Biochemist: The target is 2-amino-4-hydroxy-6-hydroxymethyldihydropteridine pyrophosphokinase from Nitrospirota: MAREVVFIGFGSNLGDRKGFCDRTLALLSLLPSSEVTGVSSLYETEPVEDGAHPGREWFLNGVVRLETDLAPRRLLDICREVEKALGRDLDHRDGPRTLDLDILFYGSRIINEPDLVVPHPRLHLRRFVLTPLVEIEPEWKHPVLLKTVKDLLDRLADPARVRRVESAPGSRYGSRPTCSPSSSTLVRNPA

The starting design is a 63-residue minibinder: MSKEQTEKSKEAYARFVFKYPSPNDEPLLKGLIVVLNHYSEEDRKLFYKLFEEFIKEWEERRQ

Computed backbone of the complex, before any changes:
């Protein structure tokens, strides 16, 4: 059974941001038919506002490398349910968020469906996405742009400031991946 | 899943859950229920067994 390599971006800019990032890592590590195979550092992005509102809500962002048998639509559904469970207010989609989860890549697949666009359509424009991606998989090739994520970061014009936080995400909720369960087997009840 | 693979899965799940700080973390528990709803019945039973063991160990350490 062949698993796909998937990259999931996560971020928080409201409330206990580190706590939400840590919980996200814990929950992603428990996804069925999946294994976390890489975790980036947390990165902090200074808010960019119109100067009249000196906000102090820094974004915390990171990326998880996942090997999974979950289909892209199923994986998205779980991510959305996790966002809701962790307190995302769906009535204010453009406002501050306790947690965002995005599928950045799903193997080399190109998916363009309602609510499911993979690779994420703006990842190559965002320093806070490319920076953690390059940390864990610099040679990963964007299937549409045909450049590595390192090449995309090196050429990026995004002026947003991004800095690494000293502690890795999930240092309290999950350290380095240990020996994972063997390749997942969907346990099927015999007929 | 062989017995050996099942035992490795049990250990990994127990160690993962054991590292997290509290069974009273409501957001984490809500997220956990969401994830478990996508498990097979067999895998869910395995997780509950491992989680119960974690809770017992966690409570013993607090005393």
């Amino acid at each position: 059974m062949a698993r796909e390599v998937v990259f999931i971006g996560f971020g928080s800019n409201l409330g206990d941001r580190k706590g939400f990032c840590d919980r996200t890592l814990a929950l992603l590590s428990l996804l069925p038919s999946s294994e976390v195979t890489g975790v980036s550092s947390l990165y902090e992005t200074e808010p960019v506002e119109d100067g009249a509102h000196p906000g102090r809500e820094w974004f915390l962002n990171g990326v998880v490398r996942l090997e999974t048998d979950l289909a892209p639509r199923r994986l998205l559904d779980i991510c959305r349910e996790v966002e809701k469970a962790l307190g995302r207010d769906l009535d204010h989609r453009d406002g501050p968020r306790t947690l965002d989860l995005d599928i950045l890549f799903y193997g080399s697949r190109i998916i363009n469906e309602p609510d499911l666009v993979v690779p994420h359509p703006r990842l190559h424009l965002r320093r806070f996405v490319l920076t953690p991606l390059v940390e864990i998989e610099p040679e990963w090739k964007h299937p549409v742009l045909l450049k590595t994520v390192k090449d995309l970061l090196d050429r990026l014009a995004d002026p947003a400031r991004v800095r690494r936080v000293e502690s890795a995400p999930g240092s309290r909720y999950g350290s380095r991946p240990t020996c994972s369960p063997s390749s997942s087997t969907l346990v099927r009840n015999p007929a | 899943m062989s017995k050996e693979q099942t035992e490795k899965s049990k250990e990994a799940y127990a160690r993962f859950v054991f590292k997290y700080p509290s069974p009273n973390d409501e957001p984490l528990l809500k997220g956990l229920i969401v994830v478990l709803n996508h498990y097979s019945e067999e895998d869910r039973k395995l997780f509950y067994k491992l989680f119960e063991e974690f809770i017992k160990e966690w409570e013993e350490r607090r005393q």

How does it sit on the target?

Structural biologist: Every structure and every change in binding here is computed from a model of the interface, not measured. The binder has three helices. On the first, Y13 and F16 rest on target L30 and A26, respectively, and in the following loop D25 forms a salt bridge with target R23.

The second helix lies across two target helices. Binder L28 and V35 cover target R23, L27 and L30, while binder P27, K30, V34 and H38 meet target L86, A85, E81 and I78, in that order. H38 also hydrogen-bonds to target E81, and binder Y39 to the backbone of target L30.

Biochemist: What does P27L do in the binder's second helix?

Structural biologist: Predicted affinity is about the same, so the starting design remains the incumbent. Leucine keeps proline's contact with target L86 and also reaches target R23 as the pose shifts, but the added packing brings no clear benefit.

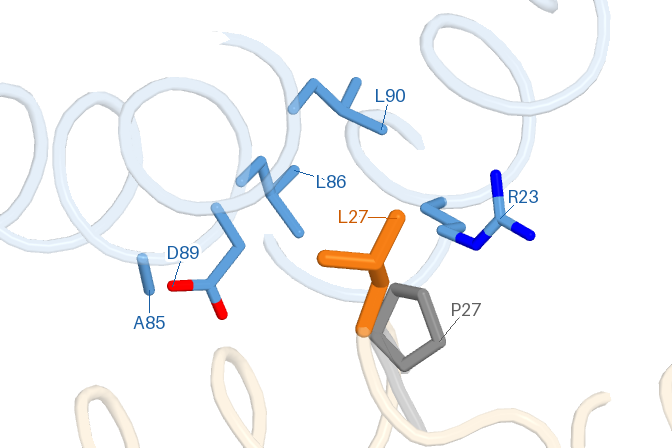
P27L is shown with the old side chain in gray, the new one in orange, and target R23, A85, L86, D89 and L90 in blue. Dashes in these pictures mark polar contacts in a single prediction; the discussion ignores those that don't recur across predictions.

Biochemist: And the mutant D25A/L32V/Y39T?

Structural biologist: Predicted affinity is far lower, and the binder can no longer be placed reliably. Alanine cannot form the salt bridge to target R23, valine shortens a side chain that grazes target L27 and L30, and threonine lacks tyrosine's reach toward target L30 and P32. Any of these could contribute.

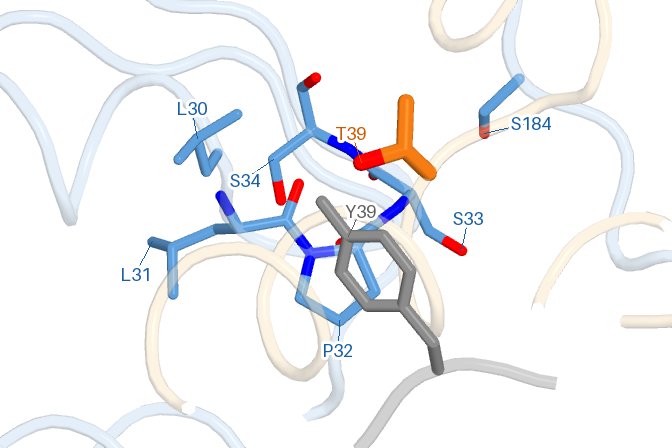
Y39T is shown near target L30, L31, P32 and S33, with the mutant laid onto the earlier design's pose.

Biochemist: What about F16I in the first helix?

Structural biologist: It leaves predicted affinity essentially unchanged and is not kept. The branched isoleucine sits on target A26, as the aromatic ring does, and adds target D22. Either hydrophobic shape seems acceptable in this setting.

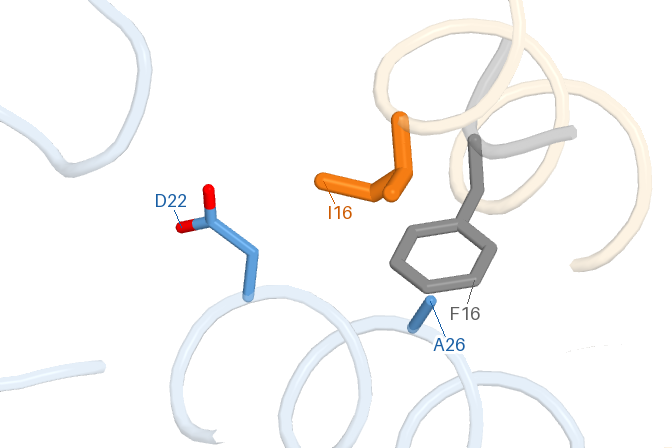
F16I is shown beside target D22 and A26, with the old binder laid onto the new pose.

Biochemist: How does F54A fare in the third helix?

Structural biologist: There is no appreciable change in predicted affinity, and the incumbent stays. The pose moves, but neither residue makes a lasting target contact, which may be why losing the ring is tolerated.

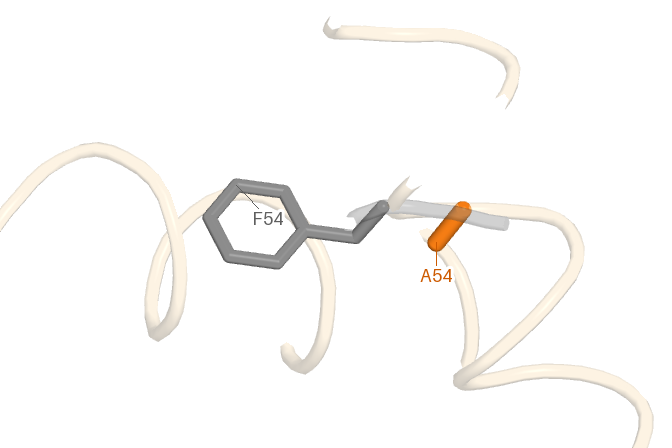
F54A is shown with no target residue close enough to draw.

Biochemist: What happens with D25Q in the loop?

Structural biologist: Predicted affinity is lower. Neutral glutamine gives up both the salt bridge and the packing with target R23. In the shifted pose, binder S9, F16 and Y20 pick up target L30, D22 and G19, respectively, but apparently these do not make up for the charge pair.

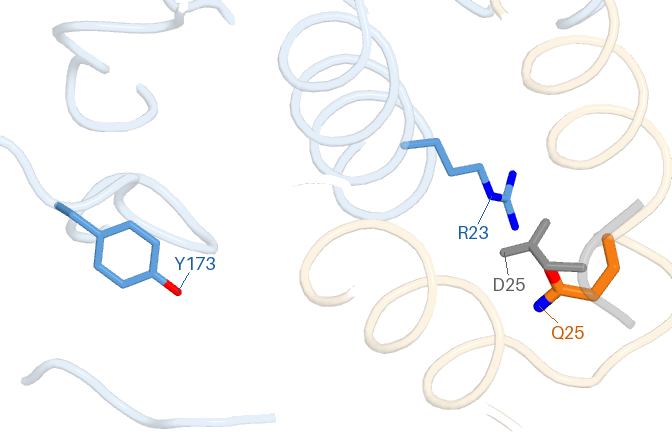
D25Q is shown with target R23 and Y173.

Biochemist: And S9M/V34I/E42S, with one substitution in each helix?

Structural biologist: This mutant has lower predicted affinity. Methionine gains a contact with target L30, isoleucine lies against target E81 as valine does, and position 42 stays out of steady contact. Binder V35, H38 and Y39 also add interactions around target L31 and P32. The contacts do not explain the decline.

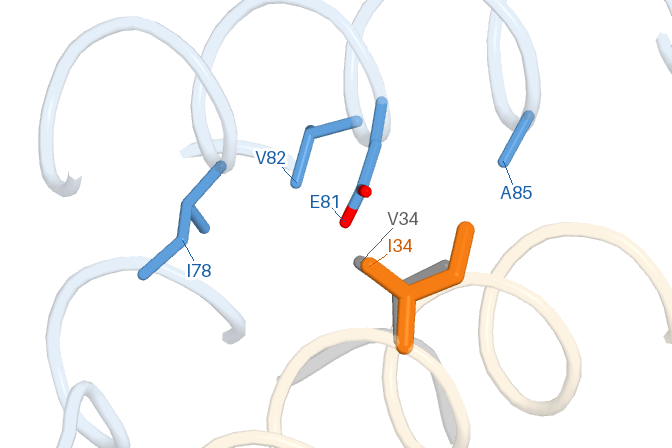
V34I is shown among target I78, E81, V82 and A85.

Biochemist: What does the charge reversal E26K do?

Structural biologist: Predicted affinity holds roughly level, so the incumbent stands. The pose shifts, but this position early in the second helix has no persistent target partner with either charge.

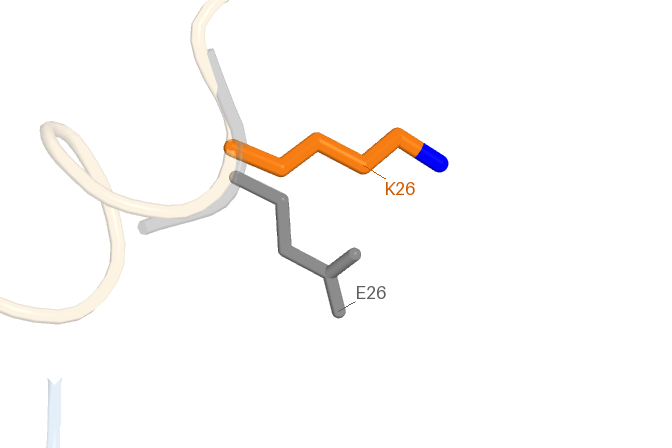
E26K is shown without target residues, as none lies near enough.

Biochemist: How about D25E/G31M/H38G?

Structural biologist: The result is much lower predicted affinity, with no dependable pose. Glutamate lengthens the partner of target R23, and methionine adds bulk where glycine just brushes target L27 and A85. Glycine at 38 removes the side chain that meets target I78 and E81, and may loosen the helix. Their effects cannot be separated here.

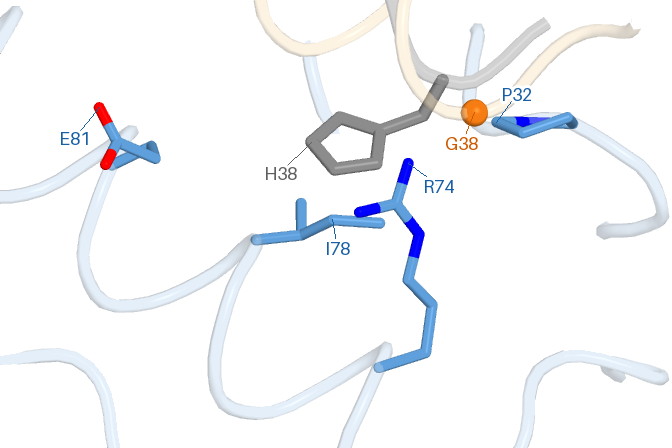
H38G is shown with target P32, R74, I78 and E81.

Biochemist: And P27S/V35I/E42M?

Structural biologist: Predicted affinity is again far lower, and the binder's placement is uncertain. Serine puts a polar group where proline meets target L86, and isoleucine might crowd valine's place against target L27 and L30. Binder E42 has no regular contact to lose. Without a trustworthy pose, these are only possible causes.

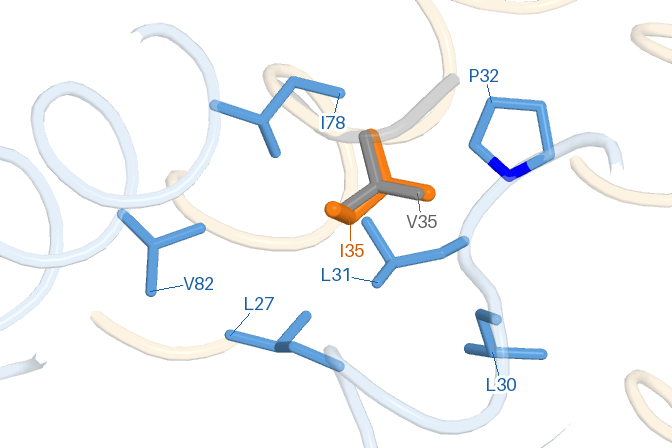
V35I is shown among target L27, L30, L31, I78 and V82.

Biochemist: What does K19P do in the first helix?

Structural biologist: It makes little difference to predicted affinity and is not carried forward. The pose changes, but lysine and proline both only skim target R172. Proline often disrupts helices, though it may cost less this close to the helix's end.

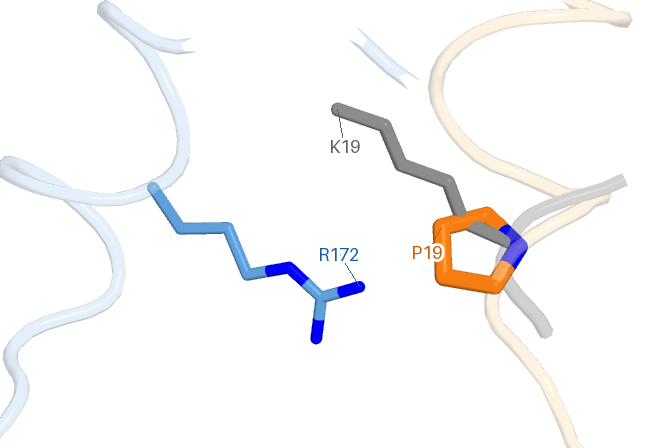
K19P is shown near target R172, with the old binder laid onto the new pose.

Biochemist: And D25E by itself?

Structural biologist: Predicted affinity comes out lower. Glutamate retains the salt bridge to target R23 but loses the packing against it, and the binder shifts. Taken with D25Q, this suggests that aspartate's short length matters and that negative charge alone is not enough.

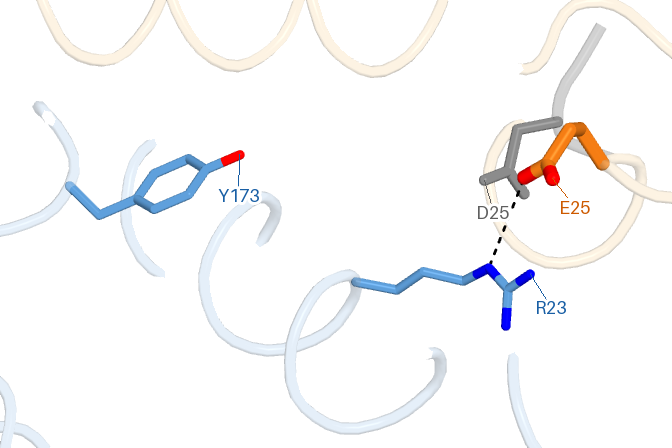
D25E is shown alongside target R23 and Y173.

Biochemist: What about K10I/P21L/P27L?

Structural biologist: Predicted affinity is far higher, and this mutant becomes the incumbent. Binder positions 10 and 21 start without stable target contacts. Now I10 lightly touches target L30, and L21 reaches from the loop onto target D22 and R23. Binder L27 keeps target L86 and adds F20 and R23. As the pose adjusts, binder Y13 gains target A26, and binder F16 gains target L25.

The leucines plausibly bury more nonpolar surface, including the carbon stems of charged side chains. P27L alone is neutral, so the gain appears to need at least one of the other substitutions, but none can be credited individually.

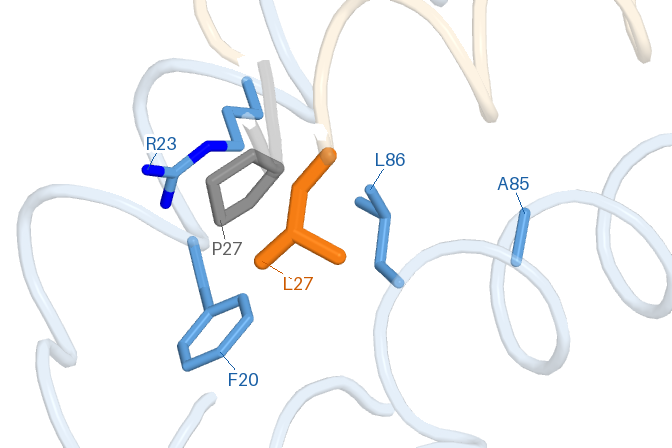
P27L is shown with target F20, R23, A85 and L86.

Biochemist: How does F16I fare on this incumbent?

Structural biologist: Here it gives higher predicted affinity and joins the incumbent. Isoleucine preserves the contacts with target L25 and A26 and adds D22, while binder S9 gains a hydrogen bond to the backbone of target S29. The same substitution is neutral in the starting design, so its value probably depends on how the neighbouring residues seat the first helix.

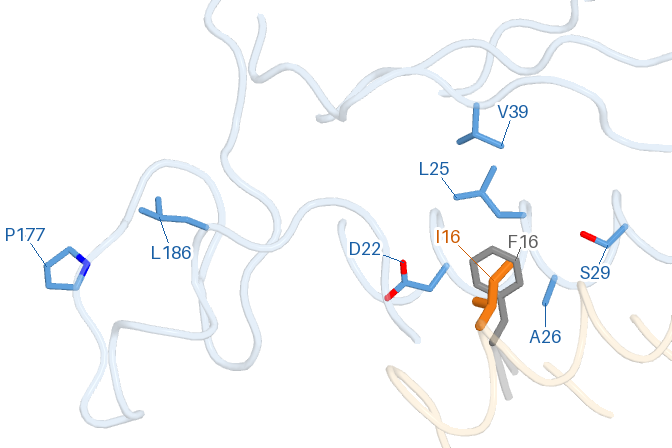
F16I is shown near target D22, L25, A26 and S29.

Biochemist: What happens with M1V/L27E/Y39R?

Structural biologist: Predicted affinity is much lower than the incumbent's. Valine at the binder's N terminus loses target P32. Glutamate still meets target F20 and R23 but leaves L86, perhaps because a charge suits that nonpolar patch poorly. Arginine keeps tyrosine's contacts and adds a hydrogen bond to the backbone of target L31.

The pose also moves. Despite some new packing elsewhere, binder S9 loses its hydrogen bond and binder I16 loses target D22 and L25. No single substitution can be blamed.

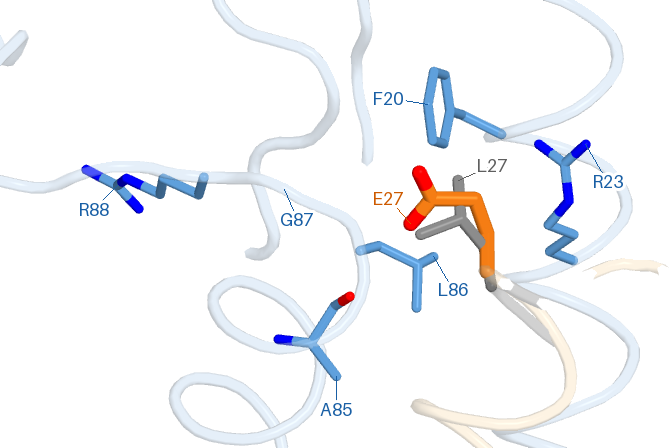
L27E is shown with target F20, R23, A85, L86 and R88.

Biochemist: And Q5E/I16L/H38A?

Structural biologist: That combination has far lower predicted affinity, so the incumbent is retained. Binder position 5 loses its faint touch on target R3, S33 and S34, and leucine at 16 no longer holds target D22, L25 or A26. Alanine keeps target I78 and the backbone hydrogen bond to R74, and adds P32, but cannot replace histidine's hydrogen bond to E81.

Binder M1, S9 and Y13 also lose contacts in the altered pose. Poorer seating of the first helix and the missing bond to E81 may both contribute.

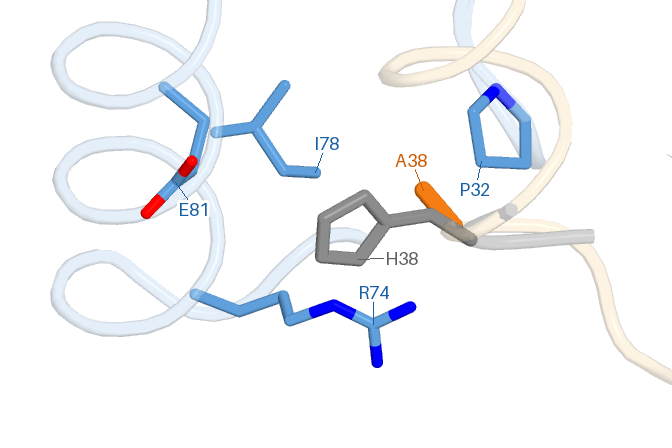
H38A is shown beside target P32, R74, I78 and E81.

Biochemist: Which design is best overall?

Structural biologist: The one carrying K10I/F16I/P21L/P27L, which has a confidently modelled interface and far higher predicted affinity than the start: MSKEQTEKSIEAYARIVFKYLSPNDELLLKGLIVVLNHYSEEDRKLFYKLFEEFIKEWEERRQ

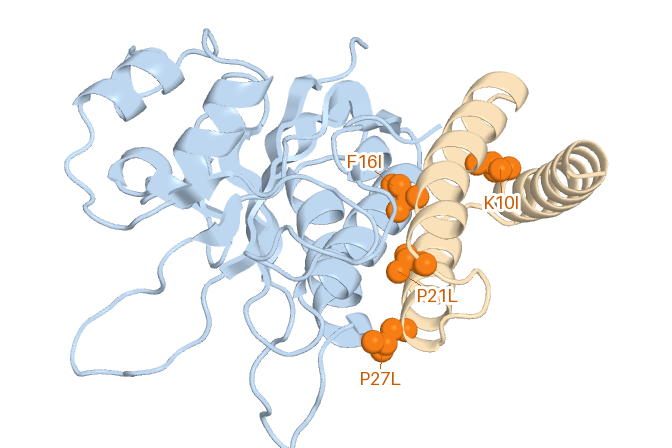
The whole final complex is shown with the target in pale blue, the binder in pale orange, and side chains that differ from the start as orange spheres.

Biochemist: So what does this target want from a binder?

Structural biologist: The predictions favor hydrophobic packing around a closely fitted salt bridge. Binder D25 pairs with target R23, while leucines at binder 21, 27 and 28 surround that arginine and extend to target F20, D22, L27 and L86. In that setting, with I10 also present, isoleucine is preferred to phenylalanine at binder 16.

The best design also covers target L30 with binder Y13, V35 and F47, and uses binder S9, H38 and Y39 for hydrogen bonds, although no mutant isolates their contributions.

The clearest thing to avoid is replacing D25, even with glutamate or glutamine. More tentatively, since the evidence comes from combined substitutions, the predictions disfavor polar residues at binder 27, very small ones at 38 and replacements for Y39. Single substitutions at binder 19, 26 and 54, which have little or no target contact, leave predicted affinity about where it is.